# A nanobody against GvpR, edit by edit

The starting design is a nanobody modelled across a helix and a neighbouring strand of the bacterial gas vesicle protein GvpR. Every structure and binding effect described here is a computed prediction, plausible perhaps, but not measured.

Target sequence: MSVSDIGKSISKFSQEFFKQDAAIIGMKSVDSNWIIEIEVMVYDEYMREKAKRPLVETYEIELDKSYVIKSFKRLRMREKGSIEELYEE

Starting nanobody: EVQLVESGGGLVQPGGSLTLSCAASGFSTSNSPAAWYRQAPGKKRELVAGVNPRGHEYYMDSVKGRFTISRDNAKNSVYLQMNSLRAEDTAVYYCAALYKRGIFEMYWGQGTLVTVSS

A model of the two together, with the target as the first chain:
């Protein structure tokens, strides 16, 4: 089942790149590839020590028809509990 | 203005090594994920390796153990150390950064050619 294979690839990438699982929040097929949108909550030791709120980052991941990661990019970022998106200035 | 400038490509024999460099200007690499991509003739561009601001790394399976991505925030640069090169690594290598200027966008360098040939 292609959904299961997508999940395996995303889980592997998330564990390697983020050291955690990511929630898949969107999925679509484009030209035999898959475009997957994921959410990752970032809350490291520095942020805990500074009493900062966790960040929620959204990424777009492209998988080919063999479920190999072809690209990734960060789409947006917000503080947990906020609807306001953050900018890097 | 945001710029990424790759360098370090060249001709190398199988089994050899090269270090690719990506100098960034107009933004700080310390706050943005960065990646190396490559494109062989007639092929789609593919992700080779990535590094996030926290130092976590990702590698495509075929380069694990041979390539190392790194970042030098003092030089605002990203590197790709390529060892044990093979003919299939021949490609134009591109540095990419996920920097936002108003809206999160992916920025690309011009590319540097790596040729692995006897």

Residues are numbered sequentially along each chain, not by an antibody scheme.

The binder's CDR2 loop covers the end of the helix, with Asn52, His56 and Tyr58 gathered around target Phe17. Framework residues Tyr37 and Leu47 hydrogen-bond to the strand's backbone at target Phe72 and Lys70. Further along, CDR1 meets target Arg74, and CDR3 lies over the stretch from target Lys73 to Met77.

## The helix face and the rim of CDR1

The first variant is p.Tyr58Glu + p.Leu98Ile. Binder Tyr58 rests against target Phe13, Glu16, Phe17 and Ile69, while Leu98 touches target Lys73. The pair ranks lower than the starting design, which remains the working design. The variant cannot be placed reliably on the target. A carboxylate may be ill suited to a largely hydrophobic patch beside target Glu16, but the effects of the edits cannot be separated.

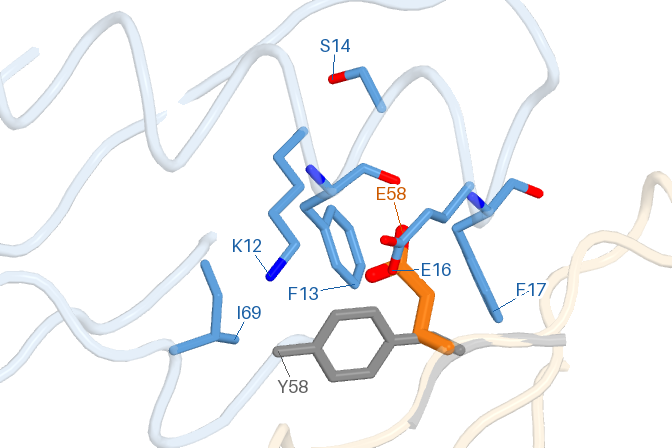
The p.Tyr58Glu edit is laid onto the earlier pose near target Phe13, Glu16, Phe17 and Ile69, with the old side chain gray, the new one orange and target residues blue. The close-ups each come from a single predicted structure, whose polar contacts are dashed; some don't hold up in repeat predictions, and the text doesn't count them.

Next, p.Ser32Thr adds a methyl group to a CDR1 residue that only grazes target Arg74 and Glu88. The edit is predicted to be harmful and is dropped. No dependable binding pose emerges, and the serine's faint contacts do not explain why. A branched side chain might disturb the shape of the loop.

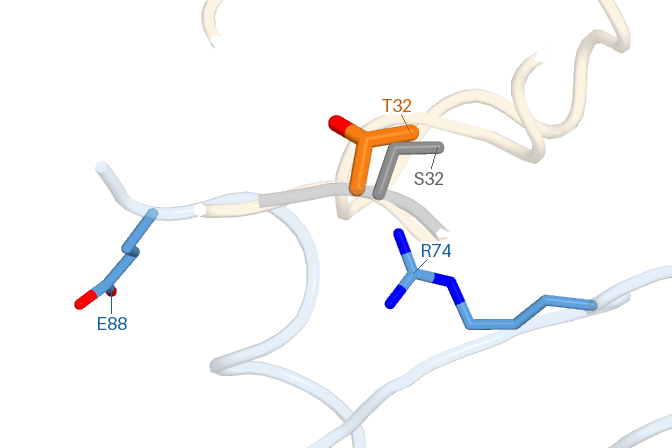
The p.Ser32Thr edit is shown with target Arg74 and Glu88.

With p.Asn52Lys, a long, charged side chain replaces an amide that lies against target Phe17 and hydrogen-bonds to its backbone. The result is a predicted loss, so Asn52 stays. The variant's placement is uncertain, but lysine is probably too long to make the same close hydrogen bond.

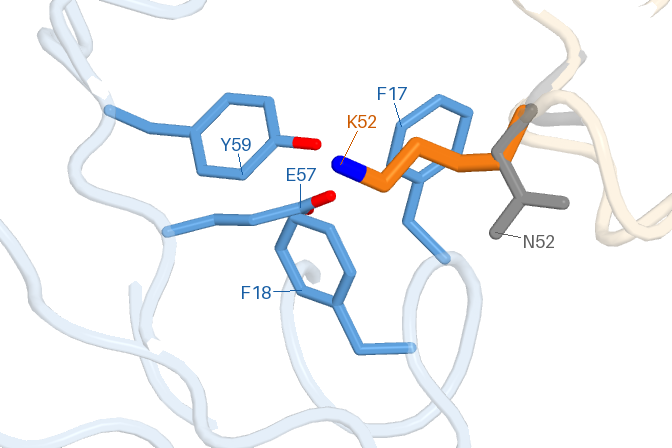
The p.Asn52Lys edit is overlaid on the earlier pose beside target Phe17, Phe18, Glu57 and Tyr59.

The variant p.Pro33Trp + p.Tyr58Trp enlarges both the proline that sits against target Arg74 and the tyrosine on the helix patch. It is a poorer predicted binder and is set aside. Its position on the target is unresolved. Either tryptophan could crowd the interface, and losing the proline could also loosen CDR1.

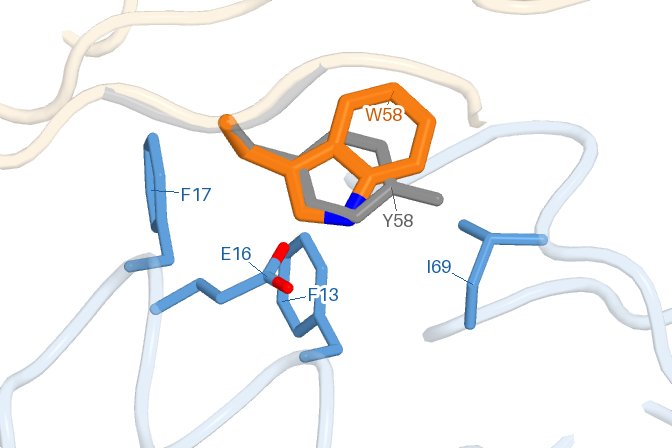
The p.Tyr58Trp edit is overlaid on the earlier pose among target Phe13, Glu16, Phe17 and Ile69.

In p.Asn31Gly + p.Asn52Ser, both side chains shrink. Binder Asn31 uses its backbone to hydrogen-bond to target Arg74, and Asn52 bonds to the backbone of target Phe17. This variant ranks higher and becomes the working design.

Gly31 and Ser52 preserve those bonds, and Ser52 still touches target Phe17, although binder Lys100 loses contact with target Tyr87 in this model. The smaller residues may make the same interactions with less strain, but neither edit can be credited alone.

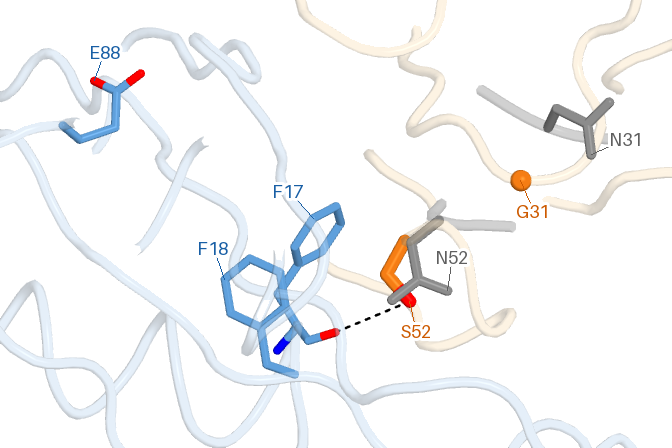
The p.Asn52Ser and p.Asn31Gly edits appear with target Phe17, Phe18 and Glu88.

## CDR2 around target Phe17

The pair p.His56Asn + p.Tyr58His changes the histidine lying against target Phe17 and Lys19, along with the tyrosine on the helix patch. It is predicted to be harmless but brings no gain, and is not carried forward.

Asn56 keeps the histidine's contacts and adds a hydrogen bond to the backbone of target Phe17. His58 touches target Phe13 and Phe17 and hydrogen-bonds to Glu16, but no longer reaches Ile69. The salt bridge from binder Glu46 to target Lys70 also disappears, so gains and losses may roughly cancel.

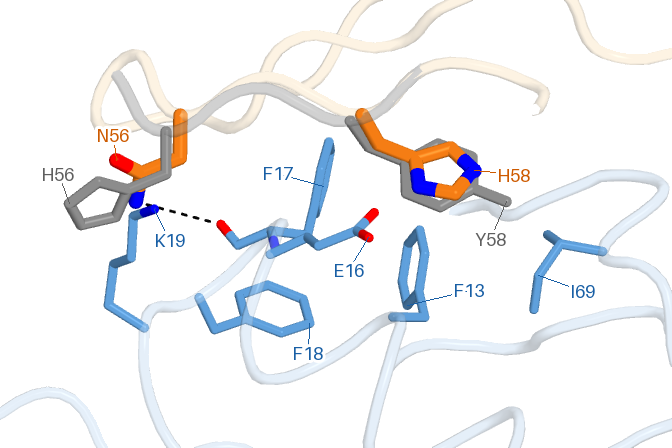
The p.Tyr58His and p.His56Asn edits are shown with target Phe13, Glu16, Phe17, Lys19 and Ile69.

The edits p.Gly50His + p.Arg101Lys alter residues in light contact with the target: binder Gly50 near target Phe17 and Phe72, and binder Arg101 near target Met77. The variant ranks far lower and is discarded. It has no trustworthy pose. A histidine ring may not fit where glycine sits close to the target's aromatic rings, though the CDR3 edit could contribute.

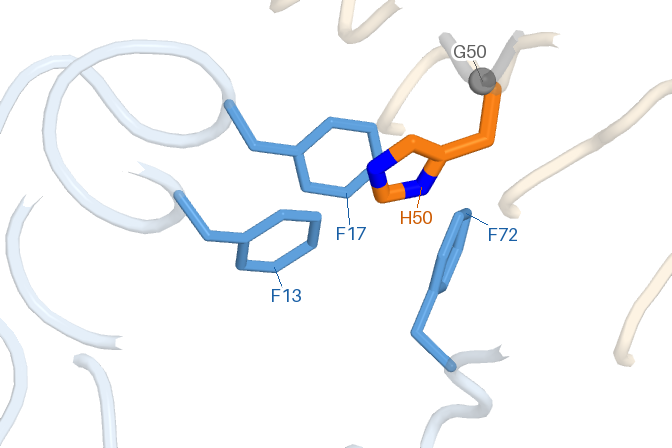
The p.Gly50His edit is laid onto the earlier pose near target Phe13, Phe17 and Phe72.

Then comes p.Gly31Asp + p.Tyr58Gln, which replaces the glycine bonded to target Arg74 and the ring covering target Phe13, Glu16, Phe17 and Ile69. The predicted loss is large, and neither edit is kept. The new contacts cannot be read with confidence. Losing aromatic packing at position 58 is a plausible cause, as is losing glycine's backbone freedom.

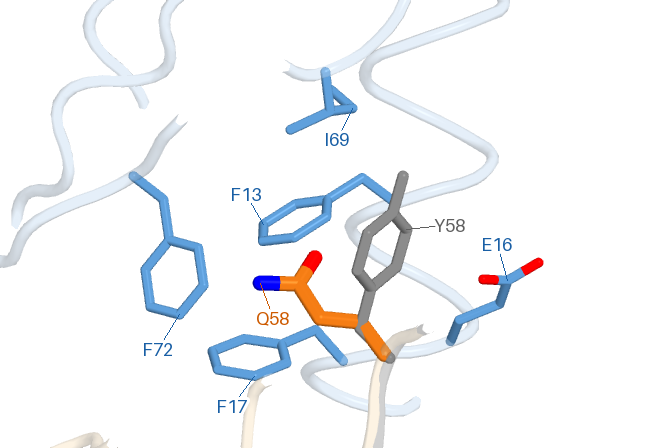
The p.Tyr58Gln edit is overlaid on the earlier pose with target Phe13, Glu16, Phe17, Ile69 and Phe72.

The variant p.His56Asn + p.Tyr58Phe again puts asparagine in place of the histidine beside target Phe17 and Lys19, and removes the hydroxyl from the tyrosine on the helix patch. It is predicted to be helpful, and both edits enter the working design.

Asn56 again bonds to the backbone of target Phe17, and binder Glu46 again loses its salt bridge. Phe58 lies against target Phe13, Glu16 and Ile69. This variant differs from the His58 version only at position 58, so phenylalanine is favored over histidine there, probably because a nonpolar ring better suits the patch.

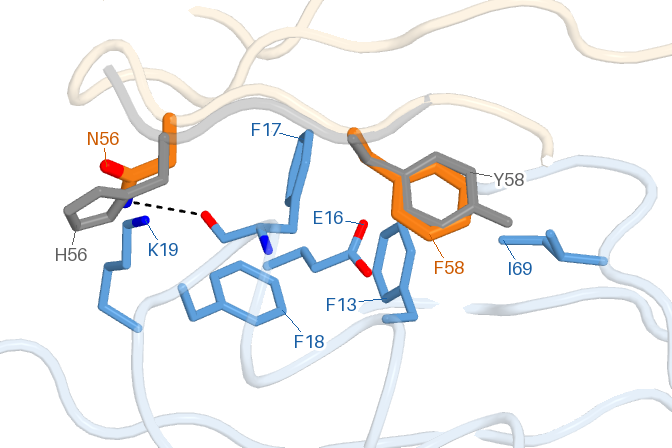
The p.Tyr58Phe and p.His56Asn edits appear beside target Phe13, Glu16, Phe17, Lys19 and Ile69.

## CDR3, CDR1 and the target strand

With p.Phe58Tyr + p.Phe104Ile, the hydroxyl returns to the ring beside target Phe13, Glu16 and Ile69, and isoleucine replaces the CDR3 ring resting on target Leu75 and Arg76. The combination ranks lower, so both phenylalanines stay.

Tyr58 picks up target Phe17, Ile104 touches target Arg74 and Leu75, and binder Pro33 shifts from target Tyr59 to Phe72. These contacts offer no clear explanation, and this variant alone cannot show which edit is responsible.

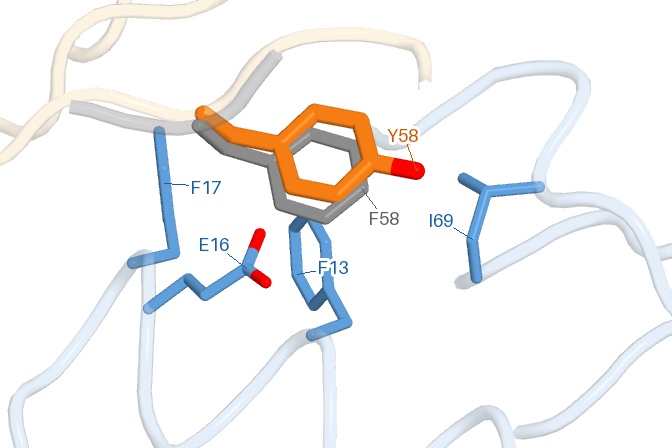
The p.Phe58Tyr edit is shown among target Phe13, Glu16, Phe17 and Ile69.

The single edit p.Lys100Tyr changes a CDR3 lysine that, in the model of the current working design, leans on target Tyr87. It is predicted to destabilize the complex and is not adopted. Tyr100 merely brushes target Glu89. Lysine's flexibility and positive charge may be a better match for the target's glutamate-rich tail.

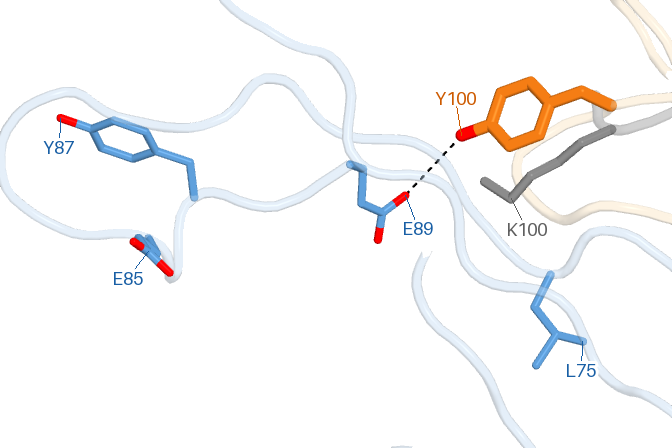
The p.Lys100Tyr edit is drawn with target Leu75, Glu85, Tyr87 and Glu89.

In p.Leu98Asp, a short acidic side chain replaces a leucine that now lies against target Arg74. The predicted gain is large, and Asp98 joins the working design.

The aspartate stays in contact with target Arg74 and forms a salt bridge with it. Because this is the only edit, the gain belongs to position 98. The likely reason is charge pairing: leucine can only rest against the arginine, whereas aspartate also complements its charge, on a strand rich in basic residues.

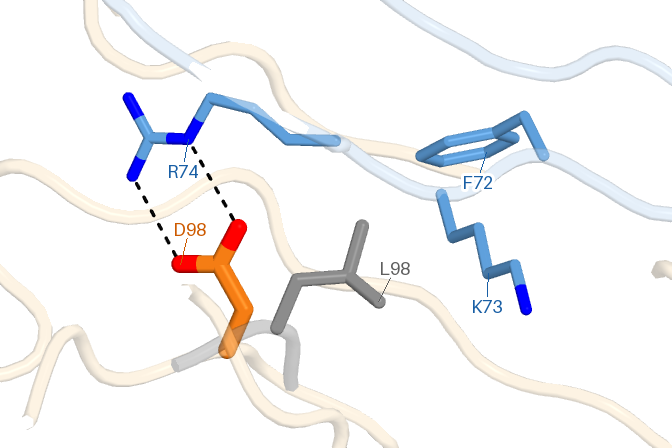
The p.Leu98Asp edit appears beside target Phe72, Lys73 and Arg74.

Back in CDR1, p.Ser32Ile puts a larger hydrophobic residue in place of the serine that skims target Arg74. This is a poorer predicted binder, and Ser32 is retained.

Ile32 itself makes little contact. However, binder Gly31 loses its hydrogen bond to target Arg74, and Asp98 trades its salt bridge for a hydrogen bond to that arginine's backbone. Threonine also ranks lower here, suggesting that branched side chains at position 32 upset the arrangement around the arginine.

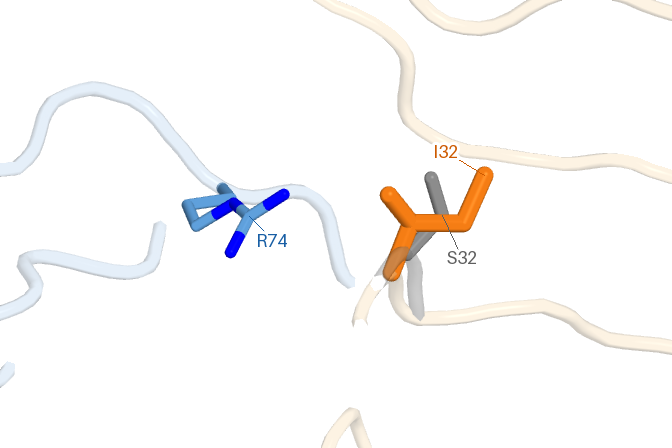
The p.Ser32Ile edit is shown next to target Arg74.

The pair p.Gly50Ala + p.Asp98Tyr adds a methyl group to the glycine near target Phe17 and Phe72, and replaces the aspartate paired with target Arg74. It is predicted to be very harmful, leaving the working design unchanged.

Ala50 now presses against both target rings, while Tyr98 lies on target Lys73. Target Arg74 loses the salt bridge as well as its contacts with binder Gly31 and Pro33, and the proline moves from target Tyr59 to Phe72. The disruption around the arginine probably matters most, though alanine may also push the binder out of position.

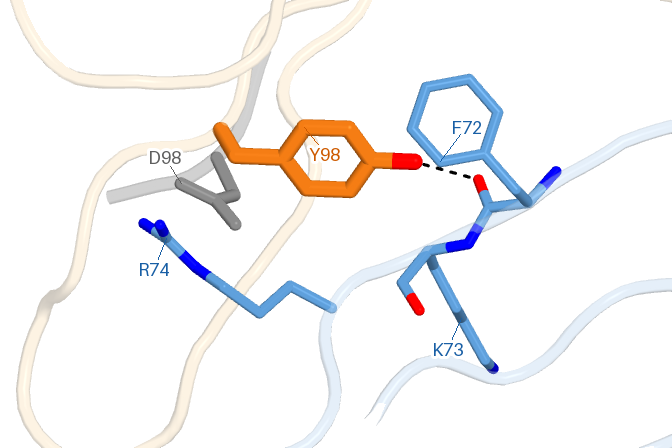
The p.Asp98Tyr edit is drawn with target Phe72, Lys73 and Arg74.

Now p.Phe104Ile appears alone, at a ring that spans target Arg74, Leu75, Arg76 and Met77 in the working design. It ranks about the same, and Phe104 stays. Isoleucine reaches the same residues, so a bulky hydrophobic side chain seems sufficient. This points to Tyr58 as the likelier cause of the loss with p.Phe58Tyr + p.Phe104Ile, although that variant lacks Asp98.

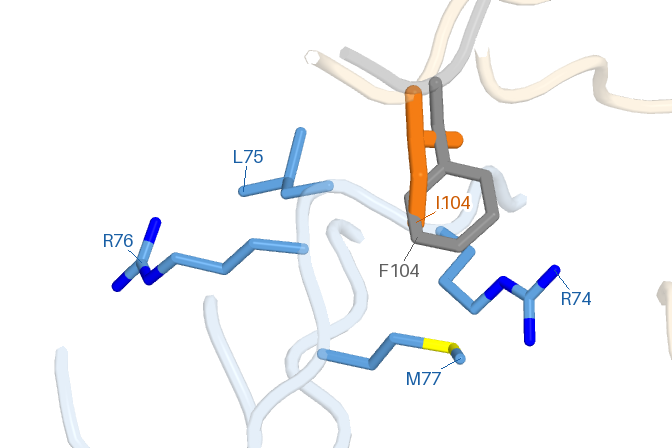
The p.Phe104Ile edit is shown along target Arg74, Leu75, Arg76 and Met77.

## The patch around target Phe13 and Ile69

The variant p.Gly31Ser + p.Phe58Gly gives a side chain to the glycine bonded to target Arg74 and removes the ring that now touches target Phe13, Glu16, Phe17 and Ile69. It is a much poorer predicted binder and is dropped. No reliable pose is available. Glycine would presumably leave the hydrophobic patch uncovered, but a cost from Ser31 cannot be excluded.

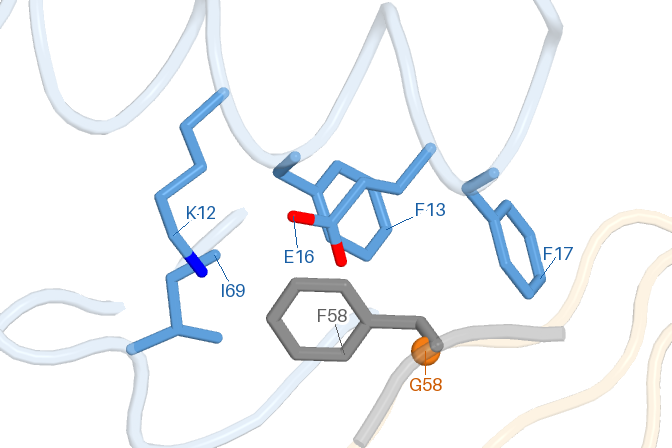
The p.Phe58Gly edit is laid onto the earlier pose near target Lys12, Phe13, Glu16, Phe17 and Ile69.

In p.Val51Ser + p.Phe58Glu, polar residues replace a valine at the fringe of target Phe17 and the same ring on the helix patch. The pair is predicted to destabilize the complex greatly, and neither edit is kept. Its placement is again uncertain. Every variant without a ring at position 58 ranks lower, which suggests that the patch needs one, although each also carries a second edit.

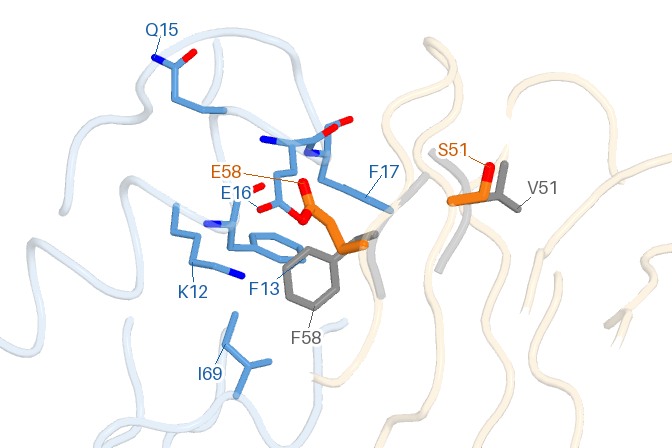
The p.Phe58Glu and p.Val51Ser edits are overlaid on the earlier pose with target Phe13, Glu16, Phe17 and Ile69.

## The whole interface

The best design overall carries p.Asn31Gly + p.Asn52Ser + p.His56Asn + p.Tyr58Phe + p.Leu98Asp. It ranks far higher than the starting design, and its interface is predicted with confidence.

Final nanobody: EVQLVESGGGLVQPGGSLTLSCAASGFSTSGSPAAWYRQAPGKKRELVAGVSPRGNEFYMDSVKGRFTISRDNAKNSVYLQMNSLRAEDTAVYYCAADYKRGIFEMYWGQGTLVTVSS

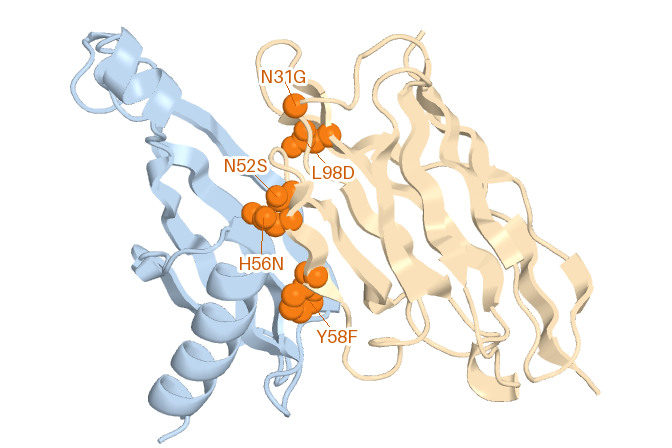
The final complex is shown with the target pale blue, the binder pale orange and the side chains that differ from the start as orange spheres.

Along the strand, the predictions favor an aspartate at binder position 98 to pair with target Arg74, the clearest gain from a single edit. Binder Gly31 and Pro33 meet the same arginine, and the small Ser32 between them fares better than branched replacements. Position 104 accepts either phenylalanine or isoleucine, while lysine is preferred to tyrosine at 100.

At the helix, they favor phenylalanine at binder position 58, against target Phe13, Glu16, Phe17 and Ile69. Short polar residues, Ser52 and Asn56, hydrogen-bond to the backbone of target Phe17. The final model also has contacts that no edit tests, including binder Tyr37 and Leu47 at target Phe72 and salt bridges from binder Arg54, Asp61 and Lys64 to target Asp44, Lys12 and Glu16, respectively.

The predictions argue against threonine or isoleucine at binder position 32 and lysine at 52. Less firmly, because the evidence comes from paired edits, they discourage replacing Gly31 or Gly50, putting tryptophan at 33 or 58, removing the ring at 58, or giving up the negative charge at 98.